Side-chain swaps in a minibinder against a Bacillales DUF4440 protein

The starting design is a 92-residue helical minibinder, modelled with its first three helices lying across the β-strands of a DUF4440 domain-containing protein from Bacillales. All structures and binding outcomes here are computed, not measured.

Target sequence: MNFERTHDAFIKDWQEAMHSGDTTKLENMTDDYTVVFYDENVLEPATFTKAEAIAGMRSSAADLKGMKKRFDDRVISMKTETRAVVFYRMHIIHEGRSLAELFTIEHWTEEEGQWLLAAEIQQRVR

Starting design: MKAIIDFLQSLNSDELKEVAKDFRKVYFKYADYFPQNGSLKYFNIDMAKAQFGDDGIDSEEYQEKLEEIEKMSTYDVIEGIVELMDEMAENQ

This is the structural model for those sequences.
Amino acid sequence: MNFERTHDAFIKDWQEAMHSGDTTKLENMTDDYTVVFYDENVLEPATFTKAEAIAGMRSSAADLKGMKKRFDDRVISMKTETRAVVFYRMHIIHEGRSLAELFTIEHWTEEEGQWLLAAEIQQRVR
Amino acid sequence: MKAIIDFLQSLNSDELKEVAKDFRKVYFKYADYFPQNGSLKYFNIDMAKAQFGDDGIDSEEYQEKLEEIEKMSTYDVIEGIVELMDEMAENQ
Repeated sequence: MNFERTHDAFIKDWQEAMHSGDTTKLENMTDDYTVVFYDENVLEPATFTKAEAIAGMRSSAADLKGMKKRFDDRVISMKTETRAVVFYRMHIIHEGRSLAELFTIEHWTEEEGQWLLAAEIQQRVR
Repeated sequence: MKAIIDFLQSLNSDELKEVAKDFRKVYFKYADYFPQNGSLKYFNIDMAKAQFGDDGIDSEEYQEKLEEIEKMSTYDVIEGIVELMDEMAENQ
């Protein structure tokens, strides 16, 4: 499966997780994965390990069950056989309203036939 | 060192130039959406810190860089991040 189709499936799996509360399909990350959140009015960005990010995803899907993520303006910037960089804007949507908007940079790596999320930055705008 | 910055530093020159070009394109379109003092400036600072290294953050040059970033518009911050990526690419 090419990377664009893999990333399309990732986006679809988020929608399923926001409905079901089950994030298992999203938890395909490298062992040393980290995510960094840059937010307004925060002196230092928050960094989370893989385990912390998975716990956060599970808590978010459960607490926000029925809300949606909308992924806008996706750009697959750089792709080799084994590496990809993706940019997009992501909204948290509830009852047709955007509650939050984050710009996301993702680094993906392919290992043994599987694409894994290796690093992520989220930058809150609103 | 943050993982995404380590990743950028591992790219070859042509790869990093492509990422920098697309970063500018994506972020310039929405520069007015970002708060004046917030996530973009903190990202710019993190990249500058990586370029200066652990020993360079005590320098007068680094402090001048921080003061410069604090005064930038969001458009200037985006350009500053792109310039740091371009400098990384030139140092390959």

On the binder's first helix, Ile4 and Phe7 rest against target Ala119, Ile121, Val85 and His107. The second helix lays Phe23, Tyr27 and Tyr30 over a largely hydrophobic surface that includes target Phe87, Phe103 and Ile105. After a loop that passes target Val125, the third helix gathers Ser39, Tyr42, Phe43 and Asp46 around target Tyr38. Each variant makes swaps in the binder and is compared with the running best, initially the starting design.

The first variant is P35S+F43Q. Pro35, in the loop, touches target Glu40 and Val125, while Phe43 lies against target Tyr38 and Ile121. Predicted binding is far weaker, and no reliable pose emerges. A polar amide probably suits that hydrophobic site poorly, although the loop swap could also contribute.

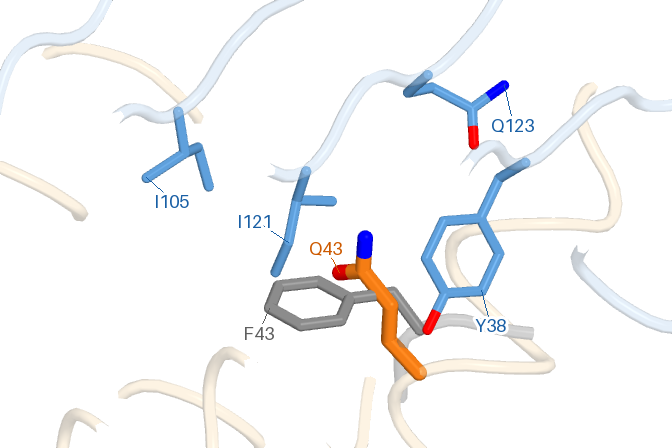
F43Q beside target Tyr38, Ile105, Ile121 and Gln123, with the old side chain gray, the new one orange and target residues blue. Throughout, dashed lines are the polar contacts of just the one model drawn; a bond that most other predictions lack is treated as absent in the text.

F43Q+S73D pairs the same Phe43 swap with one at binder Ser73, a loop residue with no consistent target contact. This variant ranks far lower, again without a dependable pose. The shared swap points toward the loss of the Phe43 ring, though it is not tested alone.

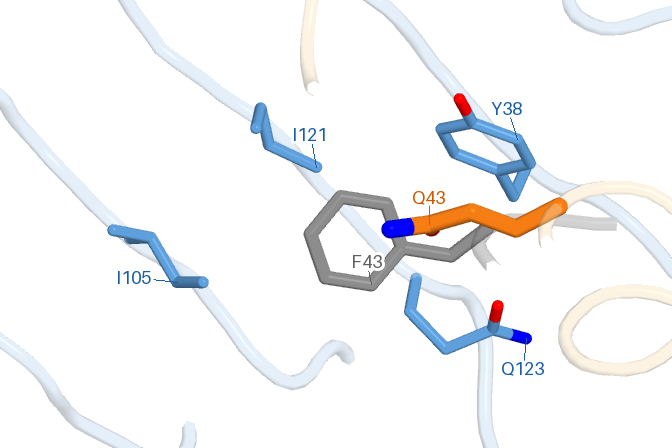
F43Q with target Tyr38, Ile105, Ile121 and Gln123.

Y27F+T74V alters Tyr27, which sits against target Phe87 and Phe103 and hydrogen-bonds to target Gln123, and Thr74, which makes no lasting target contact. The pair is predicted to be very harmful, leaving the binder's position uncertain. Phenylalanine keeps the ring but lacks the hydroxyl, so the bond to Gln123 may matter. An effect of Val74 on the binder's fold cannot be excluded.

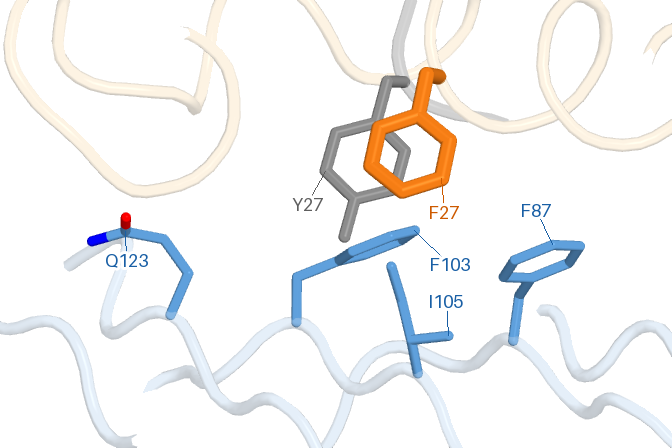
Y27F among target Phe87, Phe103, Ile105 and Gln123.

I4L+Y27M changes the same tyrosine along with Ile4, which touches target Ala119 and Ile121. The result is much weaker predicted binding. Leu4 retains only Ile121, and Met27 reaches only Phe103, with no bond to Gln123. Binder Phe23 also loses target Ile105. Polar contacts appear at target Arg83 and Asp73, but apparently cannot make up for the thinner packing.

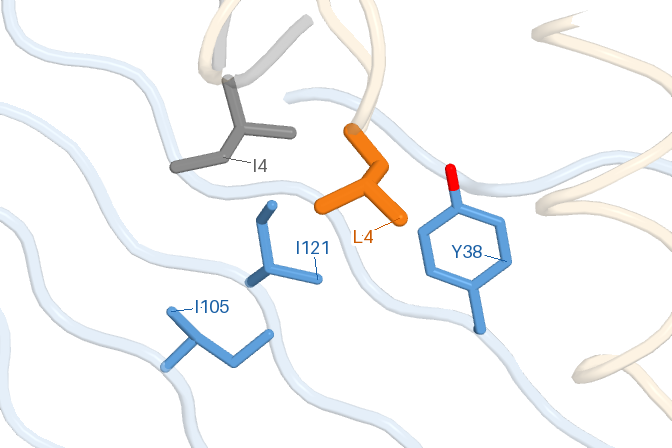
I4L near target Tyr38, Ile105 and Ile121, with the old binder laid onto the new pose.

In F23H+F43A, both swaps replace phenylalanines: Phe23 on target Phe87 and Ile105, and Phe43 on target Tyr38 and Ile121. The variant ranks far lower and has no trustworthy pose. Histidine is more polar and alanine much smaller, so both hydrophobic sites are probably left poorly covered.

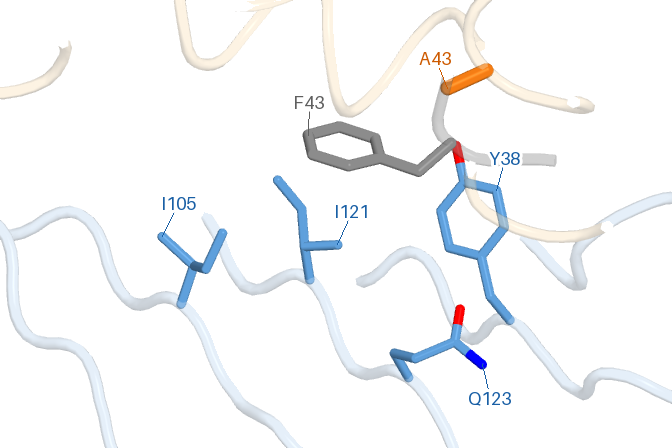
F43A with target Tyr38, Ile105, Ile121 and Gln123.

Y30Q+N37Y involves Tyr30, which hydrogen-bonds to target Asp73 and Arg89 and rests against both and against Phe103. Binder Asn37 only grazes target Glu40. Predicted binding is much weaker. Gln30 keeps the bond to Arg89 and touches Phe103 but loses Asp73, and Tyr37 finds no regular partner. Tyrosine at position 30 may fit better because it offers a broad ring and a polar tip together.

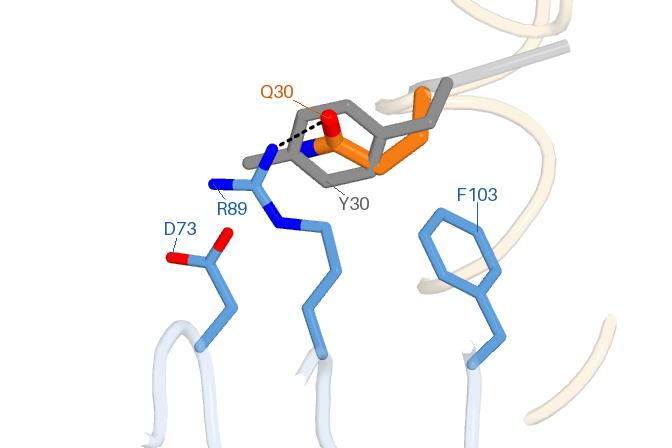
Y30Q beside target Asp73, Arg89 and Phe103.

L40M+D46Y falls in the third helix, where Leu40 brushes target Gln123 and Asp46 touches and hydrogen-bonds to target Tyr38. These swaps are predicted to be strongly harmful. Met40 remains marginal, while Tyr46 lies on target Pro45 instead of Tyr38. Losing the carboxylate's hydrogen bond is a plausible cause, and binder Lys2, Ile4 and Ser39 also give up contacts.

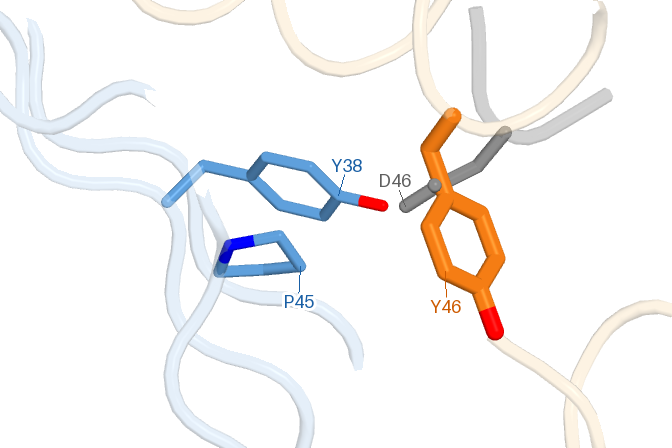
D46Y near target Tyr38 and Pro45.

K2E+Y42G replaces Lys2, which touches target Val36, and Tyr42, which covers target Tyr38, Val42 and Leu43. The pair is predicted to be harmless, ranking about level with the running best. Glu2 has no stable contact, and Gly42 only skims Tyr38 and Leu43. Binder Ser39 trades its bond to target Arg124 for one to Gln123, and binder Ser10 gains a bond to Arg83. Either the old contacts contribute little or these adjustments compensate. The starting design remains the running best.

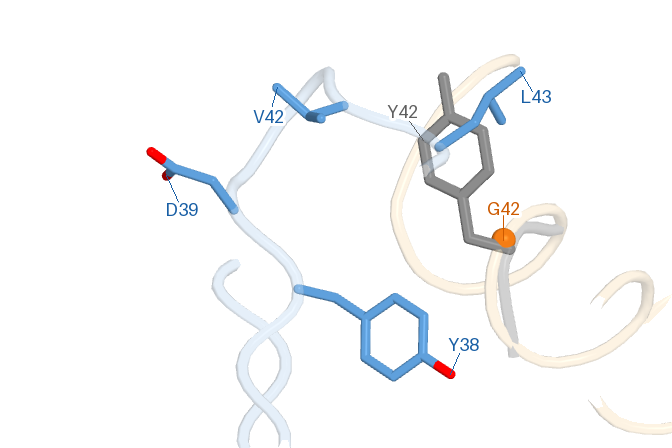
Y42G with target Tyr38, Asp39, Val42 and Leu43.

K2E+F43Y again removes the lysine from target Val36, and adds a hydroxyl to the Phe43 ring that meets target Tyr38 and Ile121. This variant ranks far lower, with no reliable placement. Since K2E was tolerated alongside Y42G, F43Y is the likelier cause. The site may lack room or a partner for the hydroxyl.

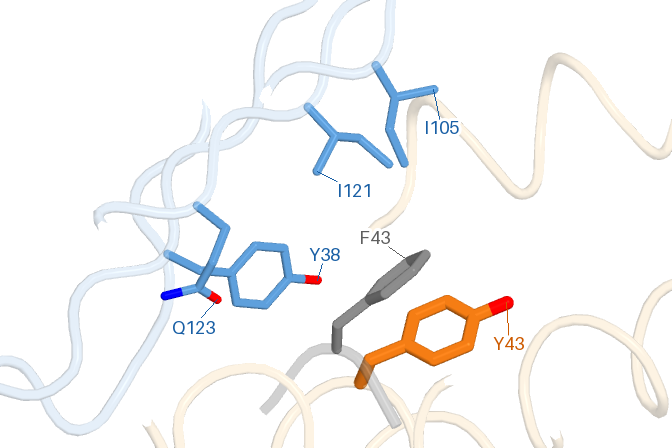
F43Y beside target Tyr38, Ile105, Ile121 and Gln123.

F23L+G38L swaps Phe23, seated on target Phe87 and Ile105, and binder Gly38, which scarcely reaches target Glu40. Predicted binding is far weaker, and the pose is unresolved. Leucine is hydrophobic but may not replace a flat ring at position 23. Alternatively, a bulky residue at position 38 may crowd the start of the third helix.

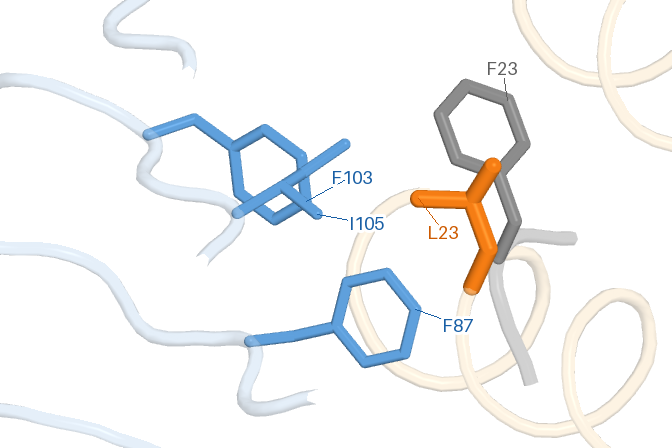
F23L among target Phe87, Phe103 and Ile105.

F23R+F34L changes Phe23 together with Phe34, a loop residue lying against target Phe103 and Val125. The combination is predicted to be very harmful and yields no credible pose. Arginine would bring a charge onto the hydrophobic Phe87 and Ile105, and leucine would cover less of Phe103. Their separate effects are unknown.

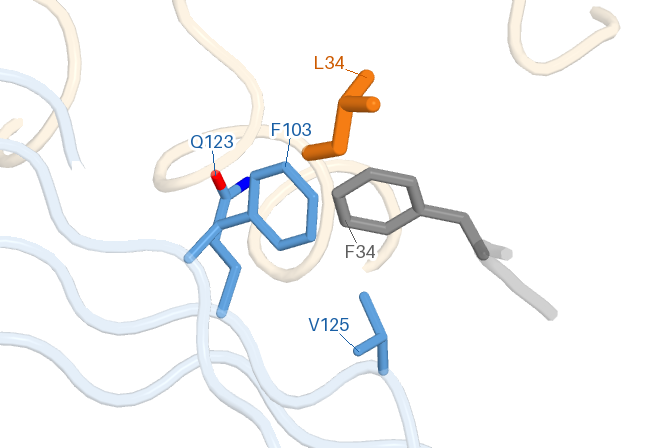
F34L near target Phe103, Gln123 and Val125, with the variant laid onto the earlier design's pose.

Y27F+P35G removes the hydroxyl from Tyr27, which bonds to target Gln123, and the proline that touches target Glu40 and Val125. It ranks much lower. Phe27 lies on target Phe103 and Ile105 but loses Phe87 and Gln123, while Gly35 holds no steady contact. Binder Ser39 now bonds to Gln123, without rescuing the design. The result again suggests a role for the hydroxyl, although glycine may also loosen the loop.

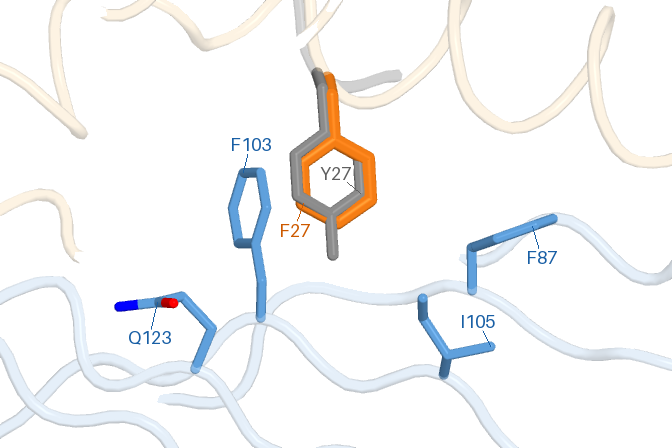
Y27F with target Phe87, Phe103, Ile105 and Gln123.

E18K+Y33D alters the second helix, where Glu18 lightly touches target Ser77 and Tyr33 rests on target Glu101. The pair is predicted to be helpful and becomes the running best. Lys18 lies against Ser77 and hydrogen-bonds to its backbone. Asp33 sits near the like-charged Glu101, but the model of this design also shows a salt bridge to target Arg126, which may offset the repulsion. Elsewhere, binder Phe7 gains target Trp108 and binder Glu15 loses its salt bridge to Arg83. Neither swap can be credited alone.

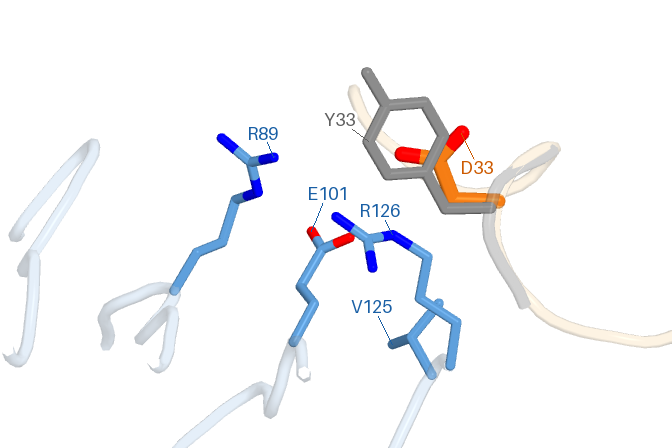
Y33D beside target Arg89, Glu101, Val125 and Arg126.

F7A+P35S is made on that new design, in which Phe7 touches target Arg83, Val85, His107, Trp108 and Ala118, and Pro35 touches target Glu40. Predicted binding is stronger, so these swaps are carried forward too. Ala7 keeps only His107, while binder Ile4 moves onto target Ile105 and Ala119. Ser35 forms a backbone-to-backbone hydrogen bond with target Val125. Serine has the backbone NH that proline lacks, and a smaller residue at position 7 may let the first helix settle differently. Although the background differs, this result further suggests that F43Q caused the first variant's drop.

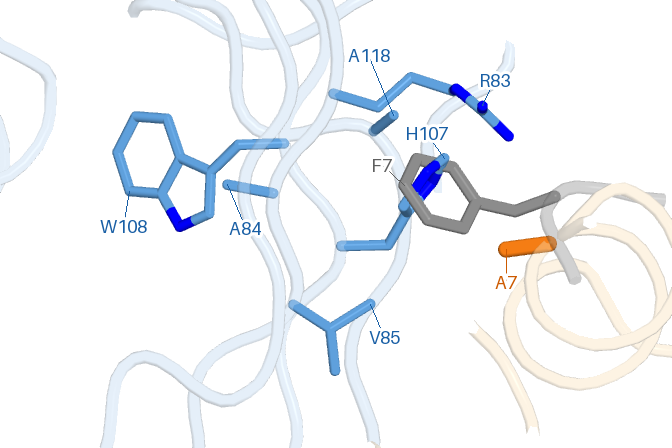
F7A among target Arg83, Ala84, Val85, His107, Trp108 and Ala118.

D22S+F23Y changes two neighbors. Asp22 touches target Val75 and Phe87 and hydrogen-bonds to target Ser77, while Phe23 sits on target Phe87 and Ile105. The variant ranks far below the running best, and its pose shifts. Ser22 now bonds to target Asp73 and Arg89, and Tyr23 meets Phe103 and bonds to Gln123. These were the partners of binder Tyr30 and Tyr27, suggesting that the helix slides once its original contacts are disturbed.

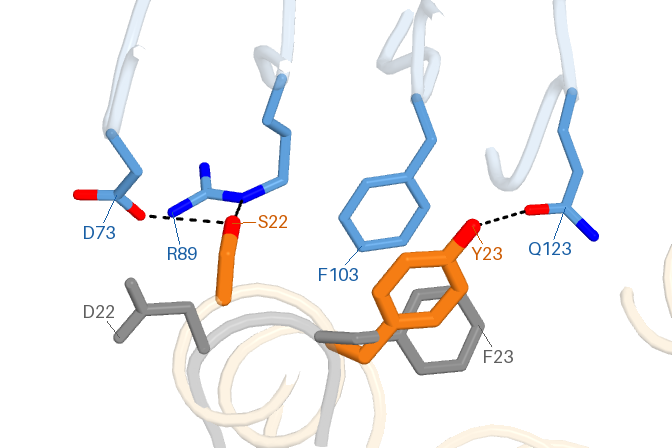
D22S+F23Y with target Asp73, Arg89, Phe103 and Gln123, the old binder laid onto the new pose.

D33K+F43E reverses the charge of Asp33, which pairs with target Arg126 near Glu101, and replaces Phe43, now against target Tyr38, Ile105, Ile121 and Gln123. Predicted binding is far weaker, with no dependable pose. Lysine could suit Glu101 but would forfeit the bridge to Arg126. Glutamate would put a charge in a hydrophobic site, which seems the larger cost given the other Phe43 variants.

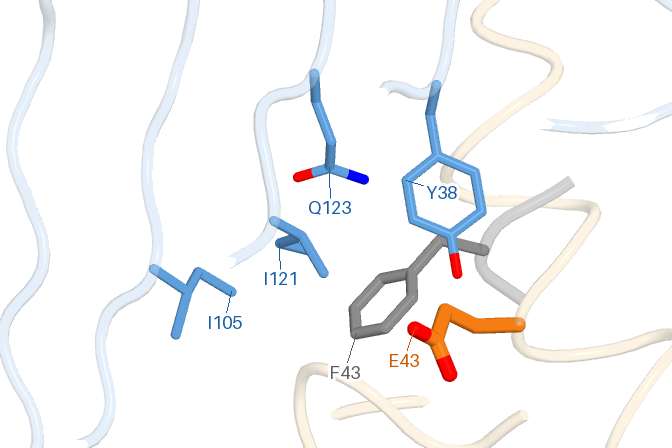
F43E near target Tyr38, Ile105, Ile121 and Gln123, with the variant laid onto the earlier design's pose.

The best design overall carries F7A+E18K+Y33D+P35S. It ranks far higher than the starting design, and its interface is predicted with confidence.

Final design: MKAIIDALQSLNSDELKKVAKDFRKVYFKYADDFSQNGSLKYFNIDMAKAQFGDDGIDSEEYQEKLEEIEKMSTYDVIEGIVELMDEMAENQ

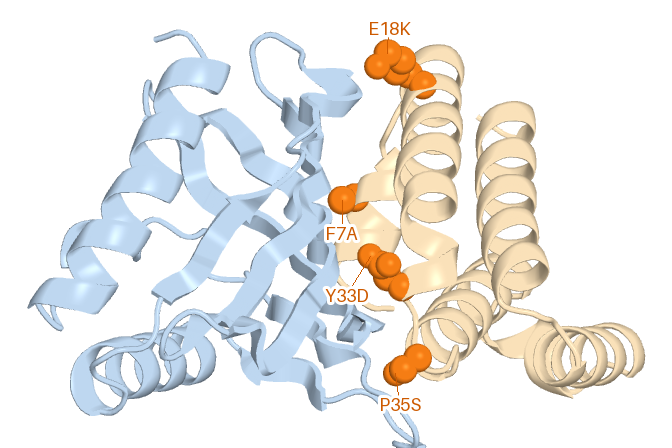
The whole final complex, with the target pale blue, the binder pale orange and side chains that differ from the start as orange spheres.

The predictions favor a binder that preserves its aromatic center: Phe43 against target Tyr38, Ile105 and Ile121, Phe23 on target Phe87 and Ile105, and probably Phe34 on target Phe103 and Val125. They favor tyrosines at positions 27 and 30, which combine packing on Phe103 with hydrogen bonds to target Gln123 and Asp73, and aspartates at 22 and 46, bonding to target Ser77 and Tyr38. Because every variant carries paired swaps, these assignments are inferences, best supported at positions 43, 23 and 27.

The edges allow more freedom. The favored design has lysine at 18 reaching the backbone of target Ser77, aspartate at 33 beside target Arg126, serine at 35 pairing its backbone with target Val125, and a small residue at 7. Binder Lys2 and Tyr42 appear dispensable, at least together in the starting design. The predictions argue against shrinking or charging the central phenylalanines, adding a hydroxyl to Phe43 or Phe23, or removing the one on Tyr27.